The target is a BON domain-containing protein from Bdellovibrio, and the sequence used here may represent only one domain of it. The site is a largely helical surface with neighbouring loops, and the binder is an antibody Fv.

Target sequence: MIKRLIIIFSLTLSSVGFAKTAEDQGRNARDTELTRSIREQIVADQNLSMRAKNITIISKNGLVTLKGAVATNQEQSRVEEIAKKSSGTKSVVNQTEVSTNY

Starting Fv: VH: EVQLVESGPALVKPTQTLTLTCSFSGFSLSDGMTIESWIRQPPGKALEWLALIMEVEGLHYITYSSSLKTRLTISKDTSKSQVVLTMTNMDPVDTATYYCARIQYDPDEYVYMFGLWGRGTLVTVSS VL: QPVLTQPPSASGTPGQRVTISCSGSSSNIGRSIVSWYQQVPGTAPKLLIYGKNKRPSGVPDRFSGSKSATSASLAISGLQSEDEADYYCAAFDEFLSNAYVFGGGTKLTVL

Here is the predicted structure of the unmutated complex.
Amino acid sequence: MIKRLIIIFSLTLSSVGFAKTAEDQGRNARDTELTRSIREQIVADQNLSMRAKNITIISKNGLVTLKGAVATNQEQSRVEEIAKKSSGTKSVVNQTEVSTNY
Amino acid sequence: EVQLVESGPALVKPTQTLTLTCSFSGFSLSDGMTIESWIRQPPGKALEWLALIMEVEGLHYITYSSSLKTRLTISKDTSKSQVVLTMTNMDPVDTATYYCARIQYDPDEYVYMFGLWGRGTLVTVSS
Amino acid sequence: QPVLTQPPSASGTPGQRVTISCSGSSSNIGRSIVSWYQQVPGTAPKLLIYGKNKRPSGVPDRFSGSKSATSASLAISGLQSEDEADYYCAAFDEFLSNAYVFGGGTKLTVL
């Protein structure tokens, strides 16, 4: 099947979540700054894997969507916590998946 | 077309600081993340990983070999297409060929590997 | 720090199958993929095998890789004289340090 479907169960337009497209991300200053702030905190976190640091972060009107792979359940919870605590977040949809290399 | 070229001094005296520059071209294909790394190889010996720098949307994340961490600094200047490695307190045992490499990943398998290598530059540490 | 162990040398005659092992702690090998690199003397290393058993364009299909819980193996079938080189395994330790570790290398001699 198509490799944009690393998410094996993808039955929807989920490829948008991996593309980091401007169509989903809010273009105003508040949404742009929220995404940047969440990324900055995730990248700075010394206990997060490189995989987690490269997840897709989409912010629109205070709704934050997280997509991609993380290495552990603890990482999945940690990236959600970072997003929830960020100034301007109204709600978080965590669509990340815990994925192992084999 | 993608290339990596190492530059720096061929000879360094003991105790001096080594500065190596990796210049890269053809990397303007932005996908939001790039990773560059330094590896060394003493003559006739094994490859030894030194450091990496990951850039995600203008932010940098850096890791170092644990045994050499106190002697290494890696930085990246995206506007110059350069990655710089600094290694302090050089000793003759640090004589090696130093390689710059790009770490690439396969998004289908979430695997990171050294897909592109520079030709290497020999650095001799001698009085 | 994690260690990847390879035999220092291996040998075979043309046409034979040779395997090169790469052994590490279960945290390294069991959580990450080992990749393999070929280094012809005097040249930079090049990527040979990655993923479950993927080869970059230009690498012959007589090169293959496999992995178990604590070890990995590179196999070269139909051995040829140009296969005489050094071979390195490497693994990324995503869970402890976000750091790479190379094996000690194996010098392959074609007799």
């Amino acid at each position: 099947m198509i490799k944009r479907l690393i998410i094996i169960f993808s039955l929807t337009l989920s490829s948008v979540g991996f593309a980091k497209t401007a169509e989903d991300q809010g273009r105003n200053a508040r949404d742009t700054e929220l995404t940047r702030s969440i990324r900055e905190q995730i990248v700075a976190d010394q206990n997060l894997s490189m995989r987690a640091k490269n997840i897709t972060i989409i912010s629109k009107n205070g709704l934050v969507t997280l997509k991609g792979a993380v290495a552990t359940n603890q990482e999945q919870s940690r990236v959600e916590e970072i997003a929830k605590k960020s100034s301007g977040t109204k709600s978080v949809v965590n669509q990340t998946e815990v994925s192992t290399n084999y | 077309e993608v290339q990596l070229v190492e530059s720096g001094p061929a000879l360094v005296k003991p105790t001096q600081t080594l500065t190596l520059t990796c210049s890269f071209s053809g990397f303007s294909l932005s996908d939001g993340m790039t990773i560059e790394s330094w590896i060394r190889q003493p003559p006739g010996k094994a490859l030894e990983w030194l450091a990496l720098i990951m850039e995600v949307e203008g932010l940098h994340y850096i890791t170092y070999s644990s045994s050499l961490k106190t002697r290494l600094t890696i930085s990246k200047d995206t506007s110059k297409s350069q990655v710089v490695l600094t290694m302090t307190n050089m000793d003759p045992v640090d004589t090696a060929t130093y390689y710059c490499a790009r770490i690439q990943y396969d998004p289908d398998e979430y695997v990171y590997m050294f897909g592109l290598w520079g030709r290497g530059t020999l650095v001799t540490v001698s009085s | 720090q994690p260690v990847l162990t390879q035999p220092p040398s291996a040998s075979g005659t043309p046409g034979q199958r040779v395997t090169i092992s790469c052994s590490g702690s279960s945290s390294n090998i069991g959580r990450s993929i080992v990749s393999w690199y070929q280094q012809v003397p005097g040249t930079a290393p090049k990527l040979l095998i990655y993923g479950k058993n993927k080869r970059p364009s230009g690498v012959p299909d007589r090169f293959s890789g496999s992995k178990s819980a604590t070890s990995a193996s590179l196999a070269i079938s139909g051995l040829q004289s140009e296969d005489e080189a050094d071979y390195y395994c490497a693994a990324f330790d995503e869970f402890l340090s976000n750091a790479y570790v190379f094996g000690g290398g194996t010098k392959l001699t074609v007799l």

Binder residues carry the prefix HC (heavy chain) or LC (light chain) and are numbered sequentially along each chain, not by an antibody scheme. Residues without a prefix belong to the target. All structures are computed, and the effect of each edit is inferred from the predicted interface, not measured.

In the starting model, both chains surround Met50, CDR-H2 lies against the helix bearing Arg39, Glu40 and Val43, and CDR-H3 and CDR-L3 meet Arg51. Each candidate is made from and compared with the parent, the best design up to that point.

## Candidate 1

The variant assessed here is HC Leu59Phe, and its predicted binding is stronger than the parent's. The leucine, in CDR-H2, rests against Arg39, Glu40 and Val43. Phenylalanine keeps these neighbours and also reaches Arg36 as the Fv repositions. A flat ring can cover the aliphatic stems of charged side chains along a helix, which may be what helps in this parent. The edit is carried forward.

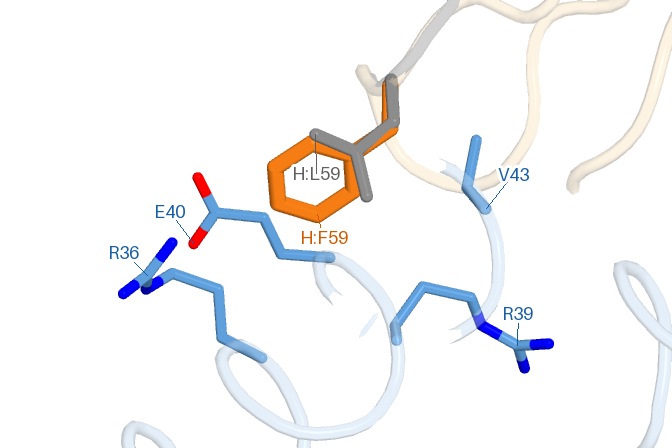
HC Leu59Phe beside Arg36, Arg39, Glu40 and Val43, with the old side chain in gray, the new one in orange and target residues in blue. Each close-up shows one of several predicted models, with close polar atoms joined by dashes; only those that persist from model to model count as bonds in the text.

## Candidate 2

With HC Phe59Tyr + HC Tyr112Trp + LC Ser32Thr + LC Phe95Pro, the predicted hold on the target loosens sharply. No reliable complex emerges, so only the parent's contacts offer clues. HC Tyr112 touches Met50 and hydrogen-bonds to the Arg51 backbone, an arrangement a bulkier indole may not preserve. Proline removes the LC Phe95 ring from Ala71 and Thr72, while HC Tyr59 adds a hydroxyl to the ring lying on the helix. LC Ser32 has no stable contact to lose. The parent is retained.

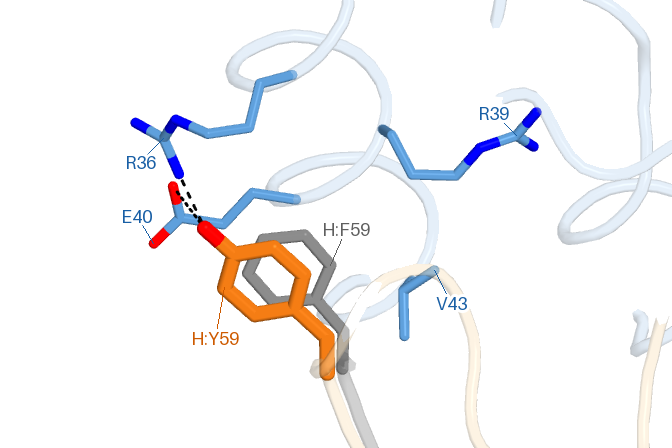
HC Phe59Tyr with Arg36, Arg39, Glu40 and Val43.

## Candidate 3

As far as predicted binding goes, HC Glu57Thr + LC Glu94Tyr is highly detrimental. In the parent, HC Glu57 forms a salt bridge with Arg39. LC Glu94 forms another with Arg51, bonds to its backbone and touches Ser49. Neither neutral replacement can pair with an arginine by charge, a plausible reason why the variant cannot be placed with confidence. Both glutamates are kept.

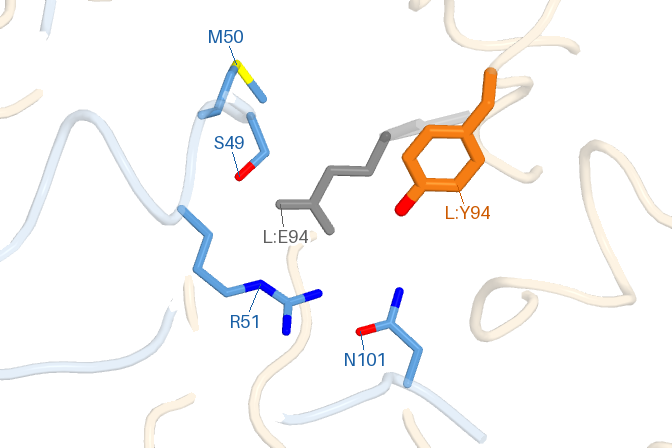
LC Glu94Tyr overlaid near Ser49, Met50, Arg51 and Asn101.

## Candidate 4

HC Ile35Leu + HC Leu52Val + HC Tyr105Arg + LC Ser32Gly probably binds far more loosely than the parent, by prediction. HC Leu35 still meets Met50, but the shorter HC Val52 does not. HC Arg105 loses the tyrosine's faint contact with Arg51, and LC position 32 stays clear of the target. In the altered orientation, HC Tyr61 also leaves Met50 and HC Tyr112 loses its bond to the Arg51 backbone. Poorer enclosure of Met50 is a likely contributor, and the parent stands.

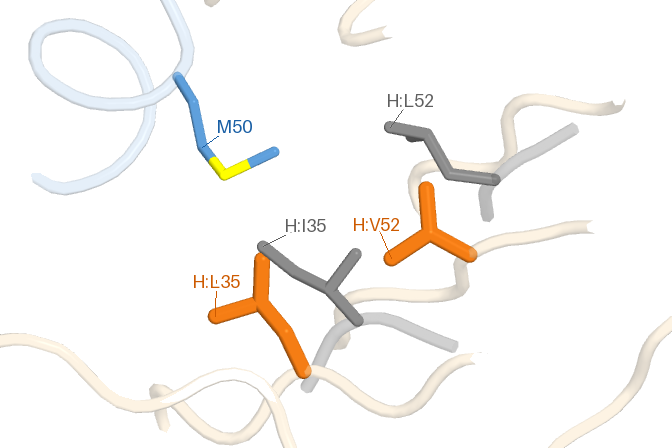
HC Ile35Leu and HC Leu52Val around Met50.

## Candidate 5

For the HC Ser30Asp + HC Glu109Asp variant, computed binding is on par with the parent's. Position 30, in CDR-H1, makes no lasting contact as either residue. Position 109, in CDR-H3, keeps its charge and only grazes Asn101 before and after. These peripheral changes appear to be tolerated without benefit and are not adopted.

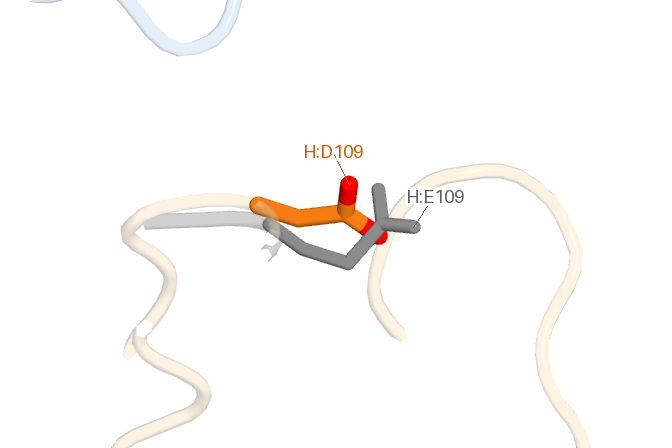
HC Glu109Asp, with no target residue near enough to be drawn.

## Candidate 6

With HC Ile35Trp + HC Glu57Tyr, the modelled grip on the target slackens greatly. The variant yields no dependable binding geometry. Tryptophan is probably too large for the space that HC Ile35 fills beside Met50, and tyrosine gives up the salt bridge to Arg39. This is another poor result involving HC Glu57, though again with an accompanying edit. The parent is unchanged.

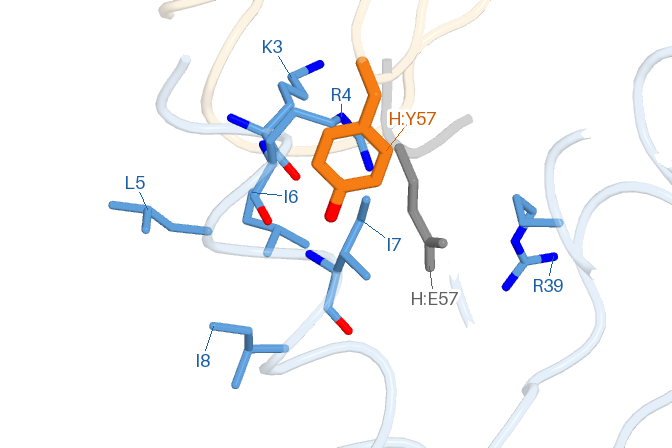
HC Glu57Tyr overlaid near Arg39 and the target segment from Lys3 to Ile8.

## Candidate 7

In terms of predicted binding, HC Leu29Thr + HC Val56Ile is beneficial. Position 29 has no regular contact in either form. At position 56, in CDR-H2, valine touches only Arg39, whereas isoleucine extends to Val43 and Asn54 as well. The Fv resettles: HC Tyr105 lies against Arg51, HC Tyr112 bonds to the Met50 backbone and LC Asn98 gains contact with Ser49, although LC Glu94 loses its packing against Arg51.

The extra carbon of isoleucine may fill a gap between the target's helices, but an indirect effect of HC Thr29 on CDR-H1 cannot be excluded. Both edits enter the parent.

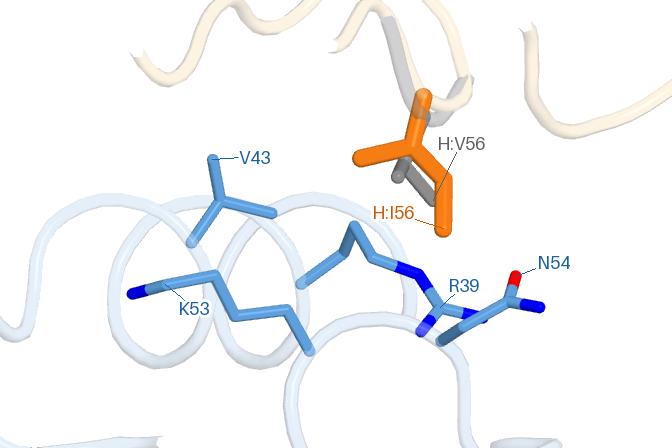
HC Val56Ile among Arg39, Val43, Lys53 and Asn54.

## Candidate 8

HC Met54Val + HC Phe59His + LC Arg31Tyr + LC Ile33Tyr is predicted to be much looser than the parent. Its position on the target is unresolved. Valine lacks the length with which HC Met54 spans Met50 and Lys53, and histidine offers the helix a smaller, more polar ring. In CDR-L1, tyrosines replace LC Arg31 beside Tyr102 and LC Ile33 beside Asn101. Any of these could contribute, and none is retained.

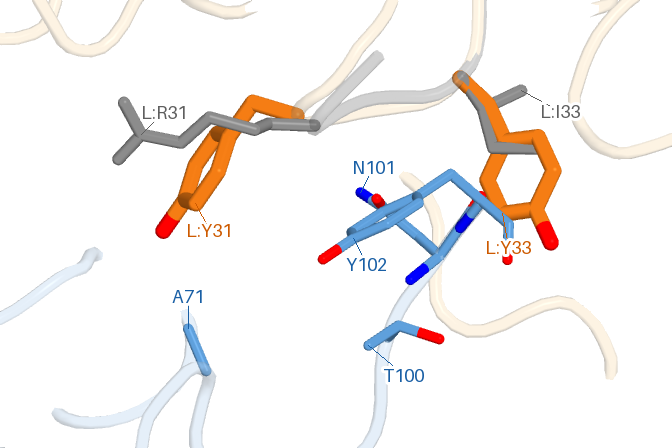
LC Arg31Tyr and LC Ile33Tyr overlaid near Ala71, Thr100, Asn101 and Tyr102.

## Candidate 9

The next variant is HC Ile56Glu + HC Phe59Arg + LC Phe92His + LC Asn98Asp, whose expected binding is far weaker than the parent's. No trustworthy complex is obtained. The HC edits put charges on the hydrophobic patch at Val43, with the new arginine close to Arg36 and Arg39. LC His92 makes the surroundings of Met50 more polar. LC Asn98 bonds to the backbone of Leu48 and Met50, and aspartate lacks its side-chain hydrogen-bond donor. Burying these polar groups is probably costly, and the parent is kept.

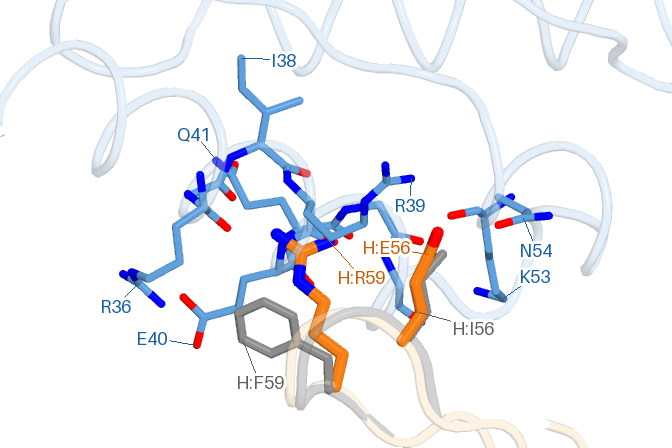
HC Ile56Glu and HC Phe59Arg overlaid near the Arg36 to Val43 stretch, Lys53 and Asn54.

## Candidate 10

With HC Met54Ser + HC Ile56Tyr, the computed hold on the target weakens severely. The binder has no well-defined placement. Serine would leave a void where the methionine covers Met50 and Lys53, while tyrosine may crowd the space among Arg39, Val43 and Asn54 that isoleucine occupies. Both edits are discarded.

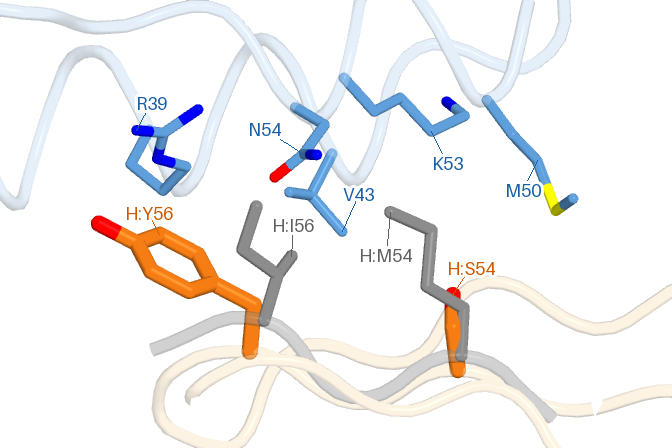
HC Ile56Tyr and HC Met54Ser overlaid near Arg39, Val43, Met50, Lys53 and Asn54.

## Candidate 11

Where predicted binding is concerned, HC Met33Leu + HC His60Glu + HC Tyr110Lys + LC Phe92Leu is favorable. The largest change in contacts is at position 110 in CDR-H3. The tyrosine lies against Arg51, Ala69 and Ser99, with a hydrogen bond to Ser99 and a main-chain bond to Asn101. Lysine keeps Ala69, bonds to Arg51 through its own backbone and forms a salt bridge with Glu97.

LC Leu92 preserves the contact with Met50, HC Leu33 draws back to the margin of Asn54, and HC position 60 only brushes Val43 in either form. As the complex adjusts, HC Tyr112 trades its bond to the Arg51 backbone for one to Asn54. The new charge pair is a reasonable explanation for the gain, but no variant isolates it. All four edits are carried forward.

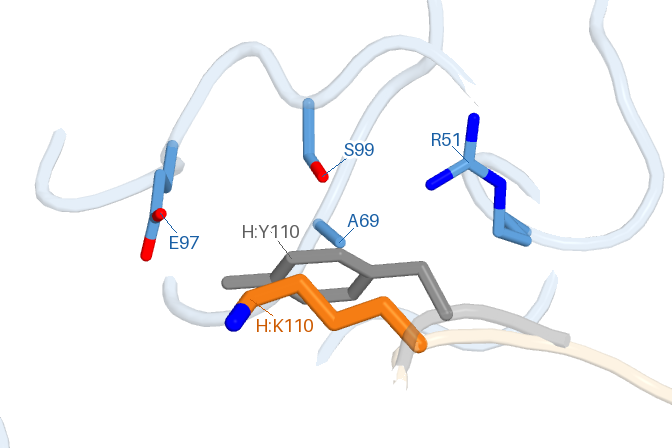
HC Tyr110Lys with Arg51, Ala69, Glu97 and Ser99.

## Candidate 12

HC Asp31Asn + HC Gly32Leu + HC Ile56Glu + LC Arg31Lys is expected to bind much less tightly than the parent. The docking is too uncertain to give new contacts. Glutamate again replaces HC Ile56, which now lies against Arg39 and Asn54, suggesting that a nearby arginine does not suffice to make this position suit an acid. The other edits remove a negative charge beside Lys3, shorten the side chain touching Tyr102, and replace a non-contacting glycine that may shape CDR-H1. The parent remains.

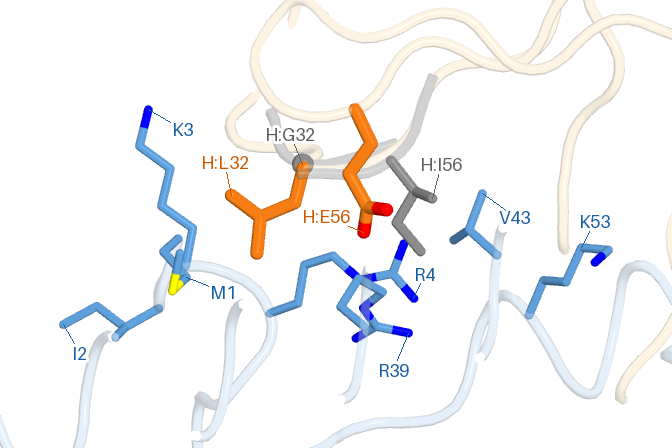
HC Ile56Glu and HC Gly32Leu overlaid near Met1 to Arg4, Arg39, Val43 and Lys53.

## Candidate 13

Here the variant is HC Phe59Leu, and its predicted binding is about equal to the parent's. The reversion shifts the Fv and gives up Arg36 while keeping Arg39, Glu40 and Val43. The advantage of phenylalanine in candidate 1 therefore seems to depend on context, perhaps because the edits adopted since then steady the complex in other ways. Phenylalanine stays in the parent.

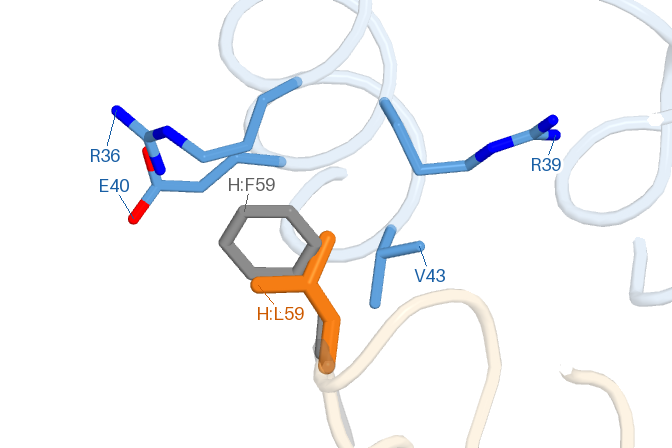
HC Phe59Leu beside Arg36, Arg39, Glu40 and Val43.

## Candidate 14

With HC Leu52Val + HC Tyr61Leu, the predicted grip on the target loosens considerably. HC Val52 again falls short of Met50. HC Leu61 keeps the tyrosine's contact with Lys53 but exchanges Met50 for Val43. As the binder moves, HC Ile35 also leaves Met50, HC Met54 leaves Lys53, and HC Lys110 loses its backbone bond to Arg51.

New contacts arise from HC Ile56 to Val43, from HC Lys110 to Ser99, and between the backbones of LC Glu94 and Met50. They apparently cannot offset the opening of the pocket around the Met50 side chain. Neither edit is kept.

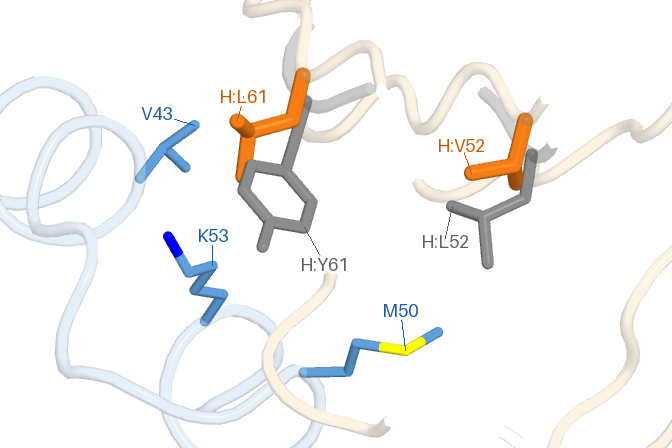
HC Tyr61Leu and HC Leu52Val with Val43, Met50 and Lys53.

## Candidate 15

For modelled binding, HC Leu52Arg + HC Ile56Thr + HC Phe59Trp + LC Phe95Asp is strongly detrimental. No credible arrangement of the complex results. Arginine would bring a charge into the hydrophobic lining around Met50, perhaps the most disruptive change. Threonine offers less nonpolar surface to Arg39 and Asn54, tryptophan enlarges the ring against the helix, and aspartate removes the ring resting on Thr72. The parent is retained.

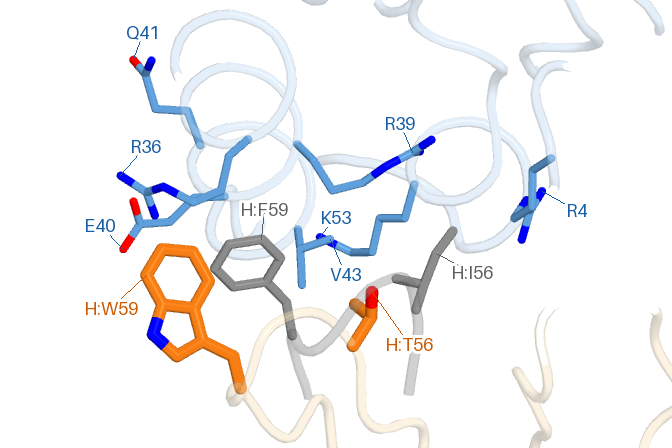
HC Phe59Trp and HC Ile56Thr overlaid near Arg36, Arg39, Glu40, Val43 and Lys53.

## Candidate 16

HC Tyr61Val + HC Tyr105Phe + LC Ser32Asp + LC Ile33Leu is probably far looser than the parent, according to the prediction. HC Val61, like leucine before it, meets Val43 and Lys53 but misses Met50. HC Phe105 leaves Arg51 and only skims Asn54. LC Leu33 keeps Tyr102 but loses its packing and backbone bond with Asn101, while LC position 32 remains marginal.

The displaced Fv gains contacts from HC Leu33 to Asn54 and from the HC Lys110 backbone to Tyr102. However, the losses at HC Ile35, HC Met54 and HC Lys110 repeat those of candidate 14, suggesting that HC Tyr61 helps to seat the whole interface. The edits are dropped.

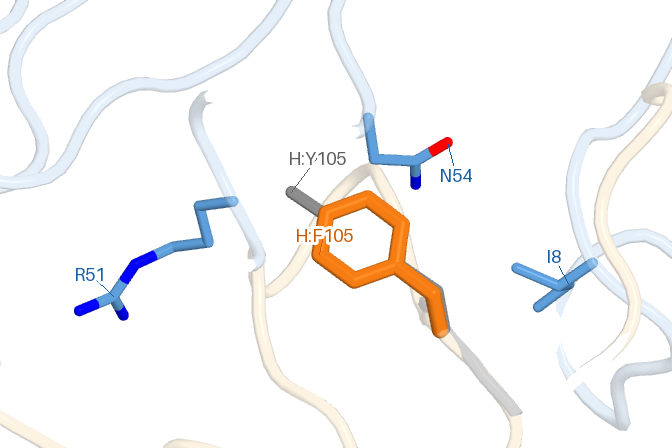
HC Tyr105Phe with Ile8, Arg51 and Asn54.

## Candidate 17

The HC Tyr105Gln + LC Asn98Leu variant has much weaker predicted binding than the parent. Glutamine gives up the tyrosine's contact with Arg51 and only grazes Asn54. Leucine cannot reproduce the hydrogen bonds from LC Asn98 to the backbone of Leu48 and Met50, and it no longer sits against Ser49 or Met50.

HC Leu52 and HC Tyr61 both lose Met50, and HC Lys110 loses Ala69. Instead, HC Ile56 and HC Tyr61 meet Val43, the latter also reaching Gln46. The asparagine may thus help to hold Met50 in its pocket, though its effect is not separated from that of HC Tyr105. The parent stands.

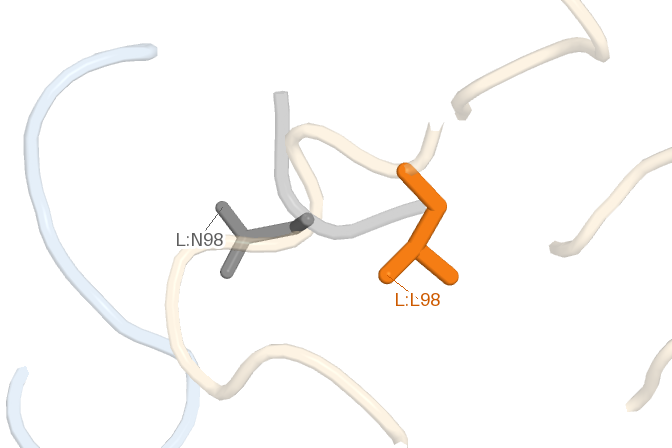
LC Asn98Leu, with no target residue near enough to be drawn.

## The resulting design

The best design overall is candidate 11, which has a confidently modelled interface and is predicted to bind far better than the starting Fv. It carries HC Leu29Thr + HC Met33Leu + HC Val56Ile + HC Leu59Phe + HC His60Glu + HC Tyr110Lys + LC Phe92Leu.

Final sequence: VH: EVQLVESGPALVKPTQTLTLTCSFSGFSTSDGLTIESWIRQPPGKALEWLALIMEIEGFEYITYSSSLKTRLTISKDTSKSQVVLTMTNMDPVDTATYYCARIQYDPDEKVYMFGLWGRGTLVTVSS VL: QPVLTQPPSASGTPGQRVTISCSGSSSNIGRSIVSWYQQVPGTAPKLLIYGKNKRPSGVPDRFSGSKSATSASLAISGLQSEDEADYYCAALDEFLSNAYVFGGGTKLTVL

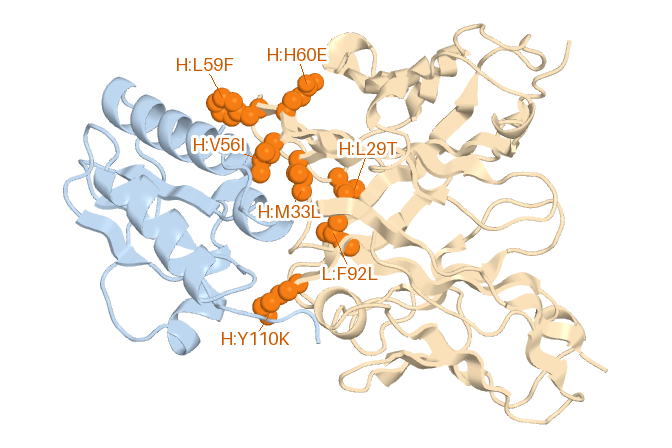
The whole final complex, with the target in pale blue, the binder in pale orange and side chains that differ from the start as orange spheres.

## What the predictions favor

The predictions favor a close hydrophobic enclosure of Met50, built from HC Ile35, HC Leu52, HC Met54, HC Tyr61, HC Tyr112 and leucine or phenylalanine at LC 92. Hydrogen bonds to the target backbone from LC Asn98 and HC Tyr112 border this pocket. Along the Arg39 helix, the preference is for isoleucine at HC 56 and phenylalanine or leucine at HC 59.

Around this core, the favored design matches the target's charges, with HC Glu57 against Arg39, LC Glu94 against Arg51 and HC Lys110 against Glu97. HC Tyr105 on Arg51 and LC Ile33 along Asn101 and Tyr102 extend the interface.

The changes to avoid are shortening or greatly enlarging the side chains around Met50, placing charges at HC 52, 56 or 59, and removing LC Asn98 or the glutamates that pair with arginines. Most of these were tried only in combination, so their individual costs remain inferences, and whether any of these designs actually binds is unknown.